Interviewer: The site on this tyrosine phosphatase domain-containing protein is a helix that mixes nonpolar and charged side chains, beside a loop with exposed backbone. How does a minibinder cover the greasy parts while accommodating the polar ones?

The target sequence is MSKISPNYYQAHSPSKERLHDLRRLVEREGRSIPDDFDIDDIHWVTDRVGITDFEGCSEAVIRNYFTINVAGELDSSAQIQADIDPGSGKVQKELDTLIVLMHKALTDNDDTKVVVHCAMGMERSPLTVVWYLHKYHDKTIDEAYKMVQDARPAAVDRRDWIDL

The starting binder is MKFTERERELLKAFREFQKQSKRGLFFSDFSDEDRDLYVKGAQLLEDKAEKIREENPDLSPKEAEEKVYEELQ

A model of the two together, with the target as the first chain:
């Protein structure tokens, strides 16, 4: 019987205890997560750019959205596979490539909706959408994070992973 | 429209990325050079297509991009 990686189980089955820990991170930023928040929902930051977690990717694929996984440890069904890894030293380069792809997808077809996901939809995928808004919609990082956090209250500010 | 040899290389590389991107595009497998080529190719295509649209305002952005590729031949 082959061993299953501990990271595999964590990536595919987040616990309520883990959600409580992440609520504490949001509270450290002086915010709270609404009681009716569902981490598996797709939350739309713009009409055509959304964020979800690993579980929400399945819904996005079924709806034929343009789907991007930014968590390299996940075996995701997303159309595009990438890896935002804060320990790699390459987060900036990965983000710079991803937002060009997002921009092309959105401009090639007015009907396209893009959904970016990671494991919890709280750190890596919010940062990706923040960087997209910053570079293509003239938002400051503060403005972009406000838009993201208004749409997905669980999103946590990780600008410390990039050079501003 | 004229293209430098470098511009021809970038646009041909970017068109190949576009053709392969529908499923299984894995940026984690790209070298740093491939990522730079992707970004530069996308910007170059957009710049050339906008020049075409200035002279042909009825073309969609996608139609203008296809016209860039046709002129690349």
């Amino acid at each position: 019987m082959s061993k299953i990686s501990p990271n595999y189980y964590q990536a595919h089955s987040p616990s309520k205890e883990r959600l409580h820990d992440l609520r504490r991170l949001v509270e450290r930023e002086g915010r709270s997560i609404p009681d009716d928040f569902d981490i598996d929902d797709i939350h739309w930051v713009t009409d055509r750019v959304g964020i979800t977690d690993f579980e929400g990717c399945s819904e996005a694929v079924i709806r034929n959205y343009f789907t991007i996984n930014v968590a390299g440890e996940l075996d995701s069904s997303a159309q595009i596979q990438a890896d935002i890894d804060p320990g790699s030293g390459k987060v900036q380069k990965e983000l710079d490539t991803l937002i060009v792809l997002m921009h092309k997808a959105l401009t090639d077809n007015d009907d396209t909706k893009v959904v970016v996901h990671c494991a919890m939809g709280m750190e890596r995928s919010p940062l990706t959408v923040v960087w997209y808004l910053h570079k293509y919609h003239d938002k400051t990082i503060d403005e972009a994070y406000k838009m993201v956090q208004d749409a997905r209250p669980a999103a946590v500010d990780r600008r410390d992973w990039i050079d501003l | 429209m004229k293209f430098t040899e470098r511009e021809r290389e970038l646009l041909k590389a970017f068109r190949e990325f576009q053709k392969q991107s529908k499923r299984g595009l894995f940026f984690s497998d790209f070298s740093d050079e491939d990522r730079d080529l992707y970004v530069k190719g996308a910007q170059l295509l957009e710049d050339k297509a906008e020049k075409i649209r200035e002279e042909n305002p009825d073309l969609s952005p996608k139609e203008a991009e296809e016209k860039v590729y046709e002129e690349l031949q």

Designer: Initially, binder F27 and Y38 lie against the target helix, and the binder's loop forms backbone hydrogen bonds with target Q81. Every structure and binding effect here is computed, not measured, and reflects how a prediction model judges the interface.

Interviewer: What happens with S21W and E65K?

Designer: Computed binding goes down sharply. Binder S21, in the first helix, grazed target I80, while E65, in the third, formed a salt bridge with target K104. Added bulk or reversed charge could be responsible, but the mutant has no reliable pose to examine.

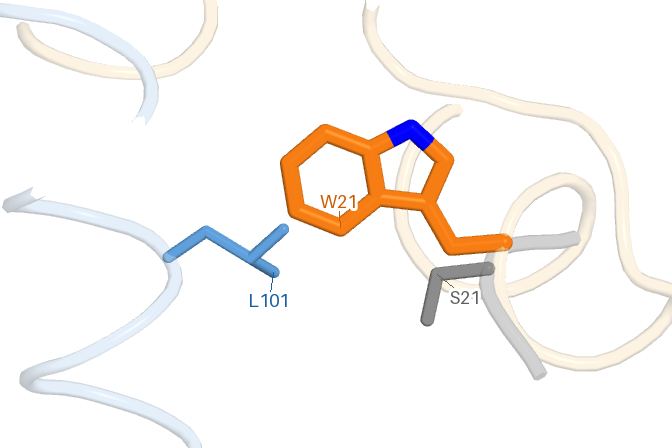
S21W overlaid on the earlier pose near target L101, with the old side chain gray, the new one orange and target residues blue. Only one of the repeated predictions is pictured each time, with dashes for its possible hydrogen bonds; a bond that most other predictions lack is treated as absent in the text.

Interviewer: And L25V, S28N and Y38Q together?

Designer: They are expected to reduce affinity greatly, and the placement is again uncertain. Binder L25 bonded to the backbone of target Q81, S28 made only glancing contact, and Y38 covered target T97, V100 and L101. Glutamine may suit that largely nonpolar patch poorly, though the loop replacements could also matter.

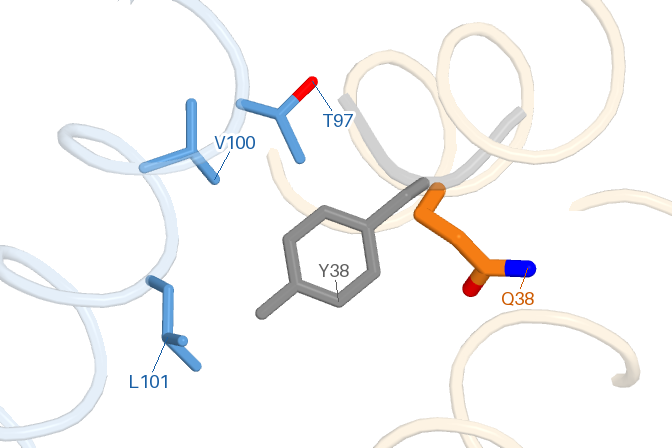
Y38Q overlaid on the earlier pose beside target T97, V100 and L101.

Interviewer: What about F14W alone?

Designer: This mutant is predicted to bind far more weakly. Binder F14, in the first helix, rested against target K104. The larger indole may not fit, but without a dependable pose that is conjecture.

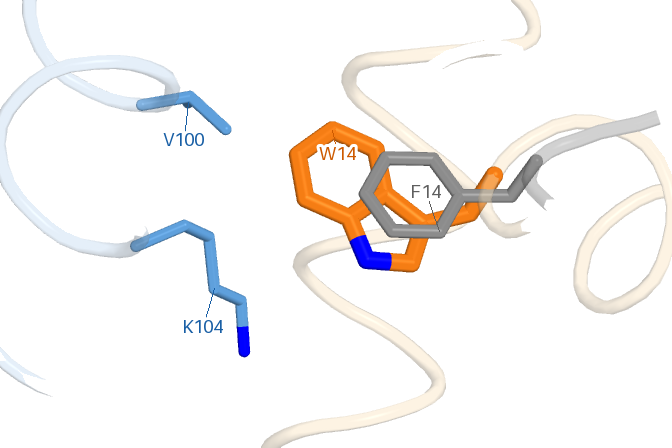
F14W with target V100 and K104.

Interviewer: How do F26H and Y38F fare?

Designer: Computed binding rises greatly, and this becomes the parent sequence. In the binder's loop, H26 lies against target Q81 as phenylalanine did. Binder F38, lacking the hydroxyl, makes no persistent contact in this model, while F17 gains target T97 and L101, and Q18 reaches target K104. The first helix may sit better, but neither replacement can be credited separately.

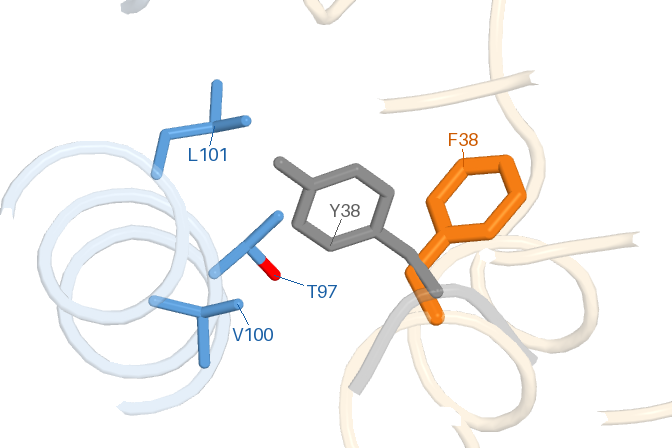
Y38F with target T97, V100 and L101.

Interviewer: What does F27L do?

Designer: It is expected to enhance affinity and is carried forward. Leucine keeps the backbone bond to target Q81 and the packing against A82, E94, T97 and L98, giving up I80 and L101. I infer that an aliphatic chain fits between the target's loop and helix more comfortably than a ring.

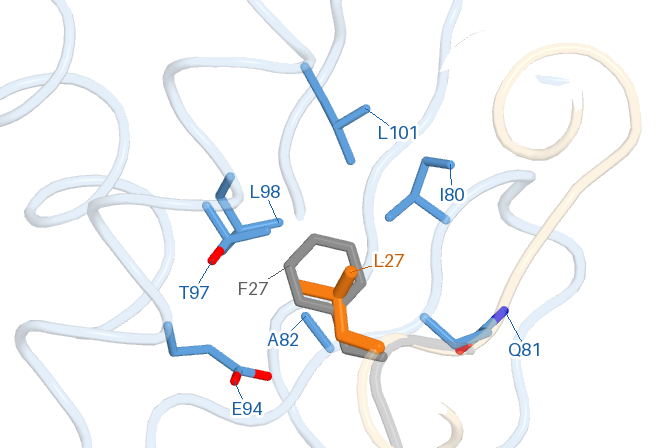
F27L among target I80, Q81, A82, E94, T97, L98 and L101.

Interviewer: Take S21Y, L25Q and V39M.

Designer: The mutant is far inferior by the score. Binder Y21 meets target I80 and L101, and M39 meets D96 and V100. However, binder positions 21 and 25 lose their hydrogen bonds to target Q79, Q25 leaves I80, and F17 comes off the target helix. The new packing may come at the cost of the earlier fit.

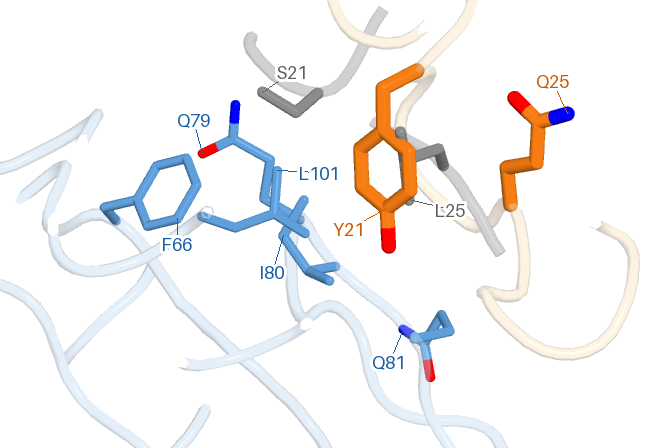
S21Y and L25Q near target F66, Q79, I80, Q81 and L101.

Interviewer: And F14L, S21L and L45F?

Designer: Predicted binding is much weaker. Binder L21 reaches target F66 and I80, and F45 only brushes K104, as leucine did. Binder L14 loses the ring's contacts with target V100 and K104, and Q18 also disengages. Phenylalanine may be the size that position 14 needs, although these replacements cannot be untangled.

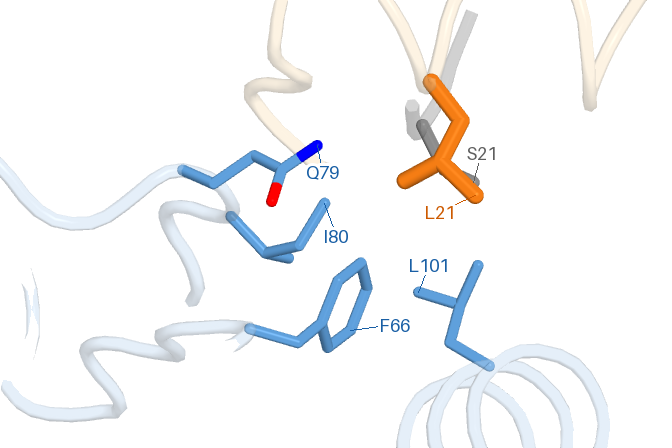
S21L with target F66, Q79, I80 and L101.

Interviewer: What comes of L27Y?

Designer: Computed binding falls steeply. The binder adopts a different pose, with Y27 against target S58, V61, I62 and S77 and the bond to Q81 gone. A ring bearing a hydroxyl is probably too large or too polar for leucine's niche.

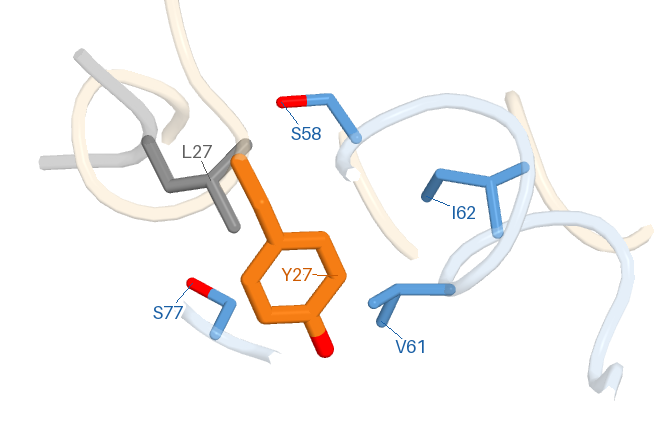
L27Y near target S58, V61, I62 and S77, with the old binder overlaid on the new pose.

Interviewer: How about L25A, L45A and E46K?

Designer: A large reduction in affinity is expected. Binder A25 keeps its backbone bonds to target Q79 and Q81 but no longer covers I80. In the second helix, A45 loses a light touch on target K104, and K46 meets target Y136. Binder D32 also loses its salt bridge to target K90. Preserving the loop's backbone bonds appears insufficient.

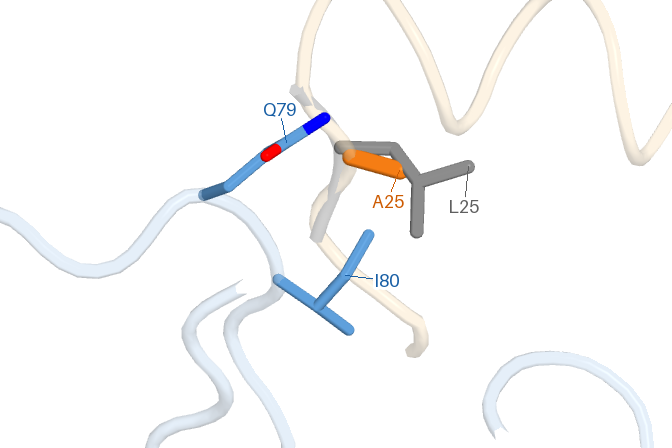
L25A beside target Q79 and I80.

Interviewer: What of L27M with E46I?

Designer: Computed binding is essentially unchanged, so the parent sequence stays. Methionine, also nonpolar and without a ring, reproduces leucine's contacts. Binder I46 remains at the margin, near target H103 and Y136.

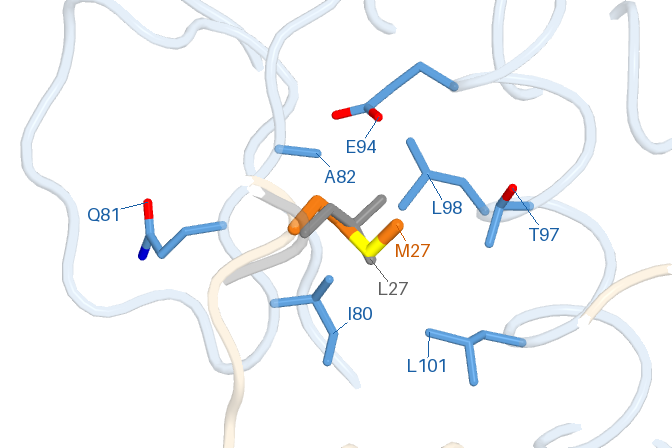
L27M among target I80, Q81, A82, E94, T97, L98 and L101.

Interviewer: What does Q18I bring?

Designer: The mutant is predicted to bind more tightly and becomes the parent sequence. This first-helix position gives up a hydrogen bond to target D108 but still lies against K104, and binder V39 gains target D96. Isoleucine may complement the lysine's hydrocarbon stem well enough to outweigh an exposed hydrogen bond.

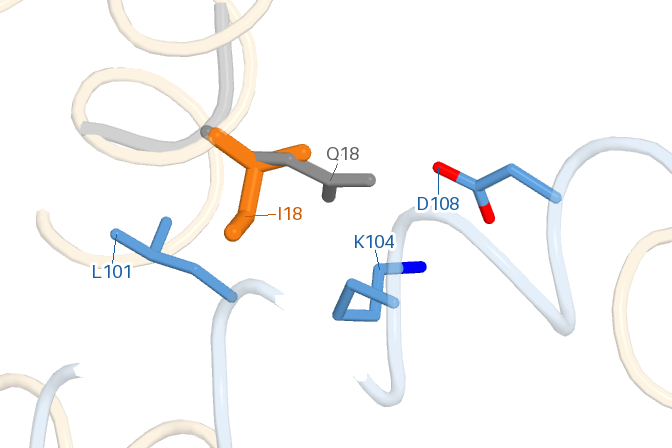
Q18I with target L101, K104 and D108.

Interviewer: And R35F with D36P?

Designer: They come out about level by the score and are not kept. In the binder's second helix, R35 paired with target E94 and D36 with target K93. Both salt bridges disappear, while F35 packs against target K93 and T97. Either that packing compensates or the bridges contribute little.

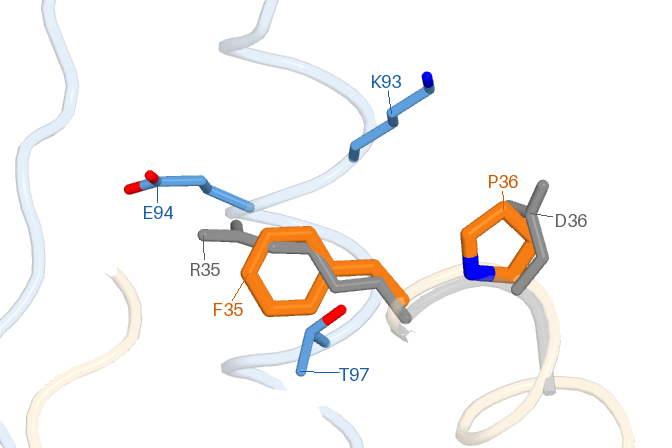
R35F and D36P facing target K93, E94 and T97.

Interviewer: What happens with A13V?

Designer: No real change in affinity is expected, and alanine stays. Neither side chain at this first-helix position holds a target contact. Binder F38 picks up target T97, V100 and L101, without apparent benefit.

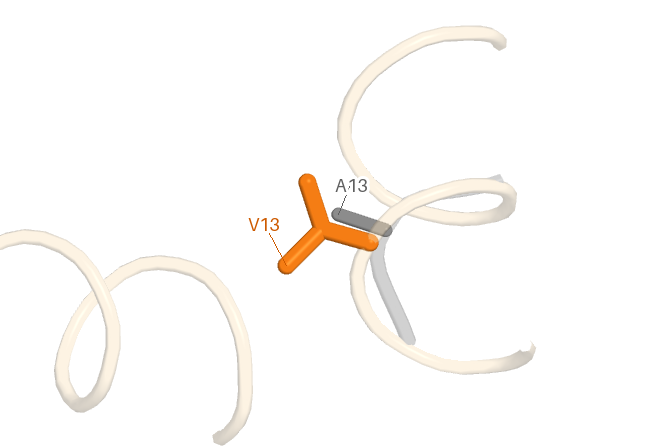
A13V, with no target residue close enough to be drawn.

Interviewer: How do L27Q, D36Y and E46D compare?

Designer: Computed binding goes down. Binder Q27 keeps the backbone bond to target Q81 but leaves leucine's niche for target D83, plausibly because an amide is costly to bury. Binder Y36 loses the bridge to target K93 and D46 makes no lasting contact, so the blame may be shared.

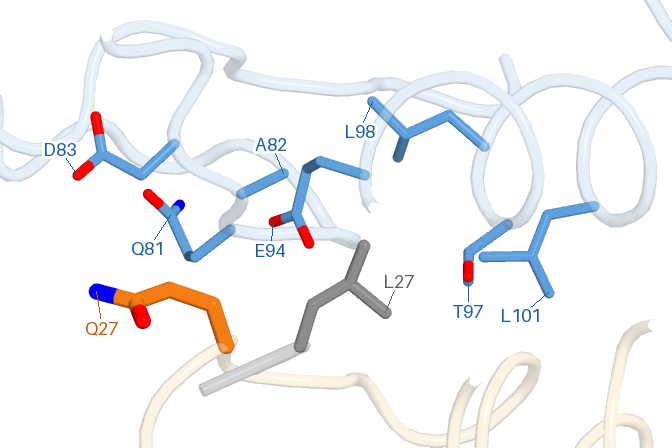
L27Q with target Q81, A82, D83, E94, T97, L98 and L101.

Interviewer: What about F30M, R35K and E65H?

Designer: The mutant is superior by the score, and all three carry forward. Binder M30, in the loop, reaches target T97 where phenylalanine had no stable contact. Binder K35 keeps the bridge to target E94 and adds T97. Binder H65 trades the bridge to target K104 for packing on K104 and T107, removing a negative charge near target D108. Any of these could help, even as binder F17 loses its contacts.

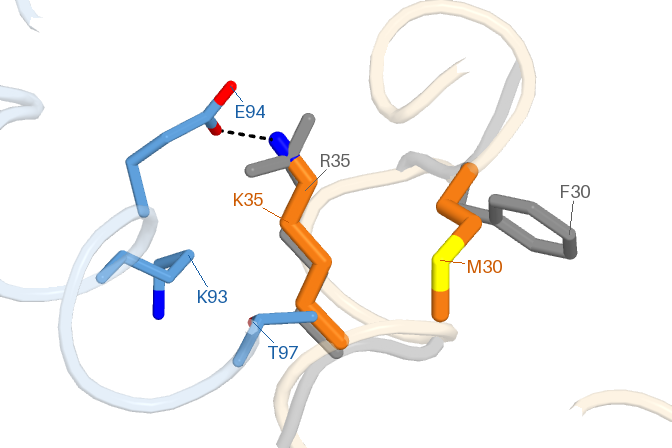
R35K and F30M near target K93, E94 and T97.

Interviewer: And K35M?

Designer: Predicted affinity holds about steady, so lysine remains. Methionine loses the salt bridge but lies along target K93, E94 and T97, suggesting that packing can substitute for charge here.

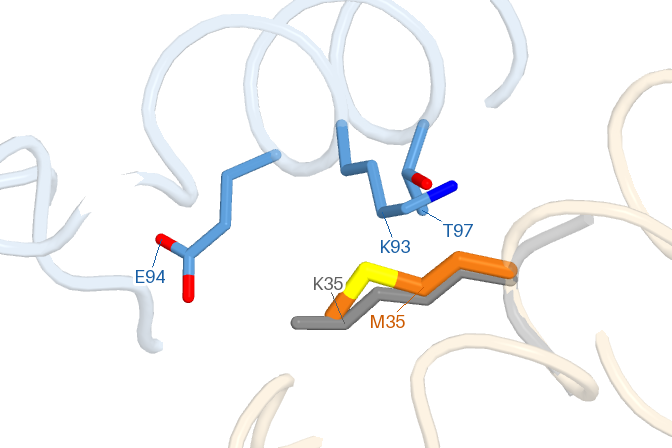
K35M with target K93, E94 and T97.

Interviewer: What does R15Q do?

Designer: Computed binding stays about the same, and arginine is retained. This first-helix position has no sustained target contact with either side chain.

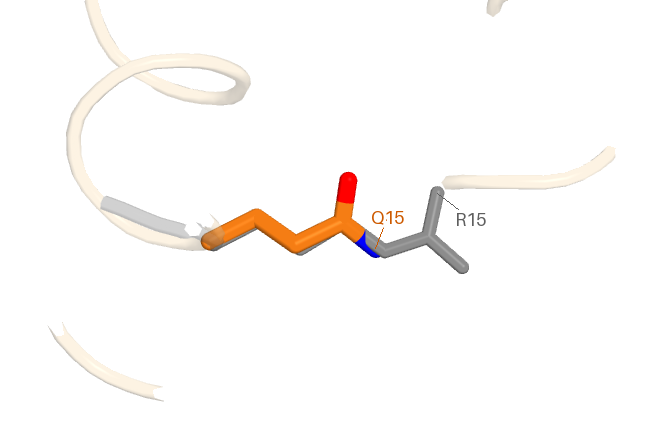
R15Q, with no target residue near enough to be drawn.

Interviewer: Which design comes out best overall?

Designer: The one carrying Q18I, F26H, F27L, F30M, R35K, Y38F and E65H. It is predicted to bind far more tightly than the start, with a confidently modelled interface.

Its sequence is MKFTERERELLKAFREFIKQSKRGLHLSDMSDEDKDLFVKGAQLLEDKAEKIREENPDLSPKEAHEKVYEELQ

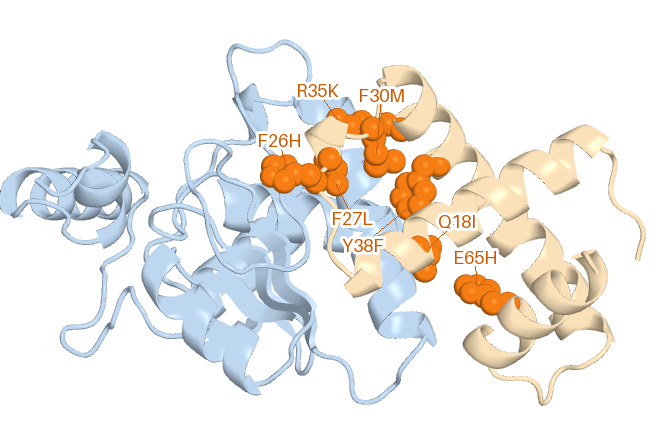
The final complex, with the target pale blue, the binder pale orange and side chains that differ from the start as orange spheres.

Interviewer: So what does this target want from a binder?

Designer: The predictions favor a loop that pairs its backbone with target Q79 and Q81, with leucine at binder position 25 and leucine, or perhaps methionine, at 27, between target A82 and L98. Along the target helix, they favor nonpolar cover: binder F14 and I18 against target K104, and F38 over target T97, V100 and L101. Binder H26, M30 and H65 belong to favorable combinations but are not tested individually. Position 35 accepts a long side chain, charged or nonpolar, beside target K93 and E94.

They disfavor tryptophan at binder position 14 and rings at 27, especially tyrosine. With less certainty, since these come alongside other replacements, they also argue against glutamine at 27 or 38, bulk at 21, and giving up L25 or F14.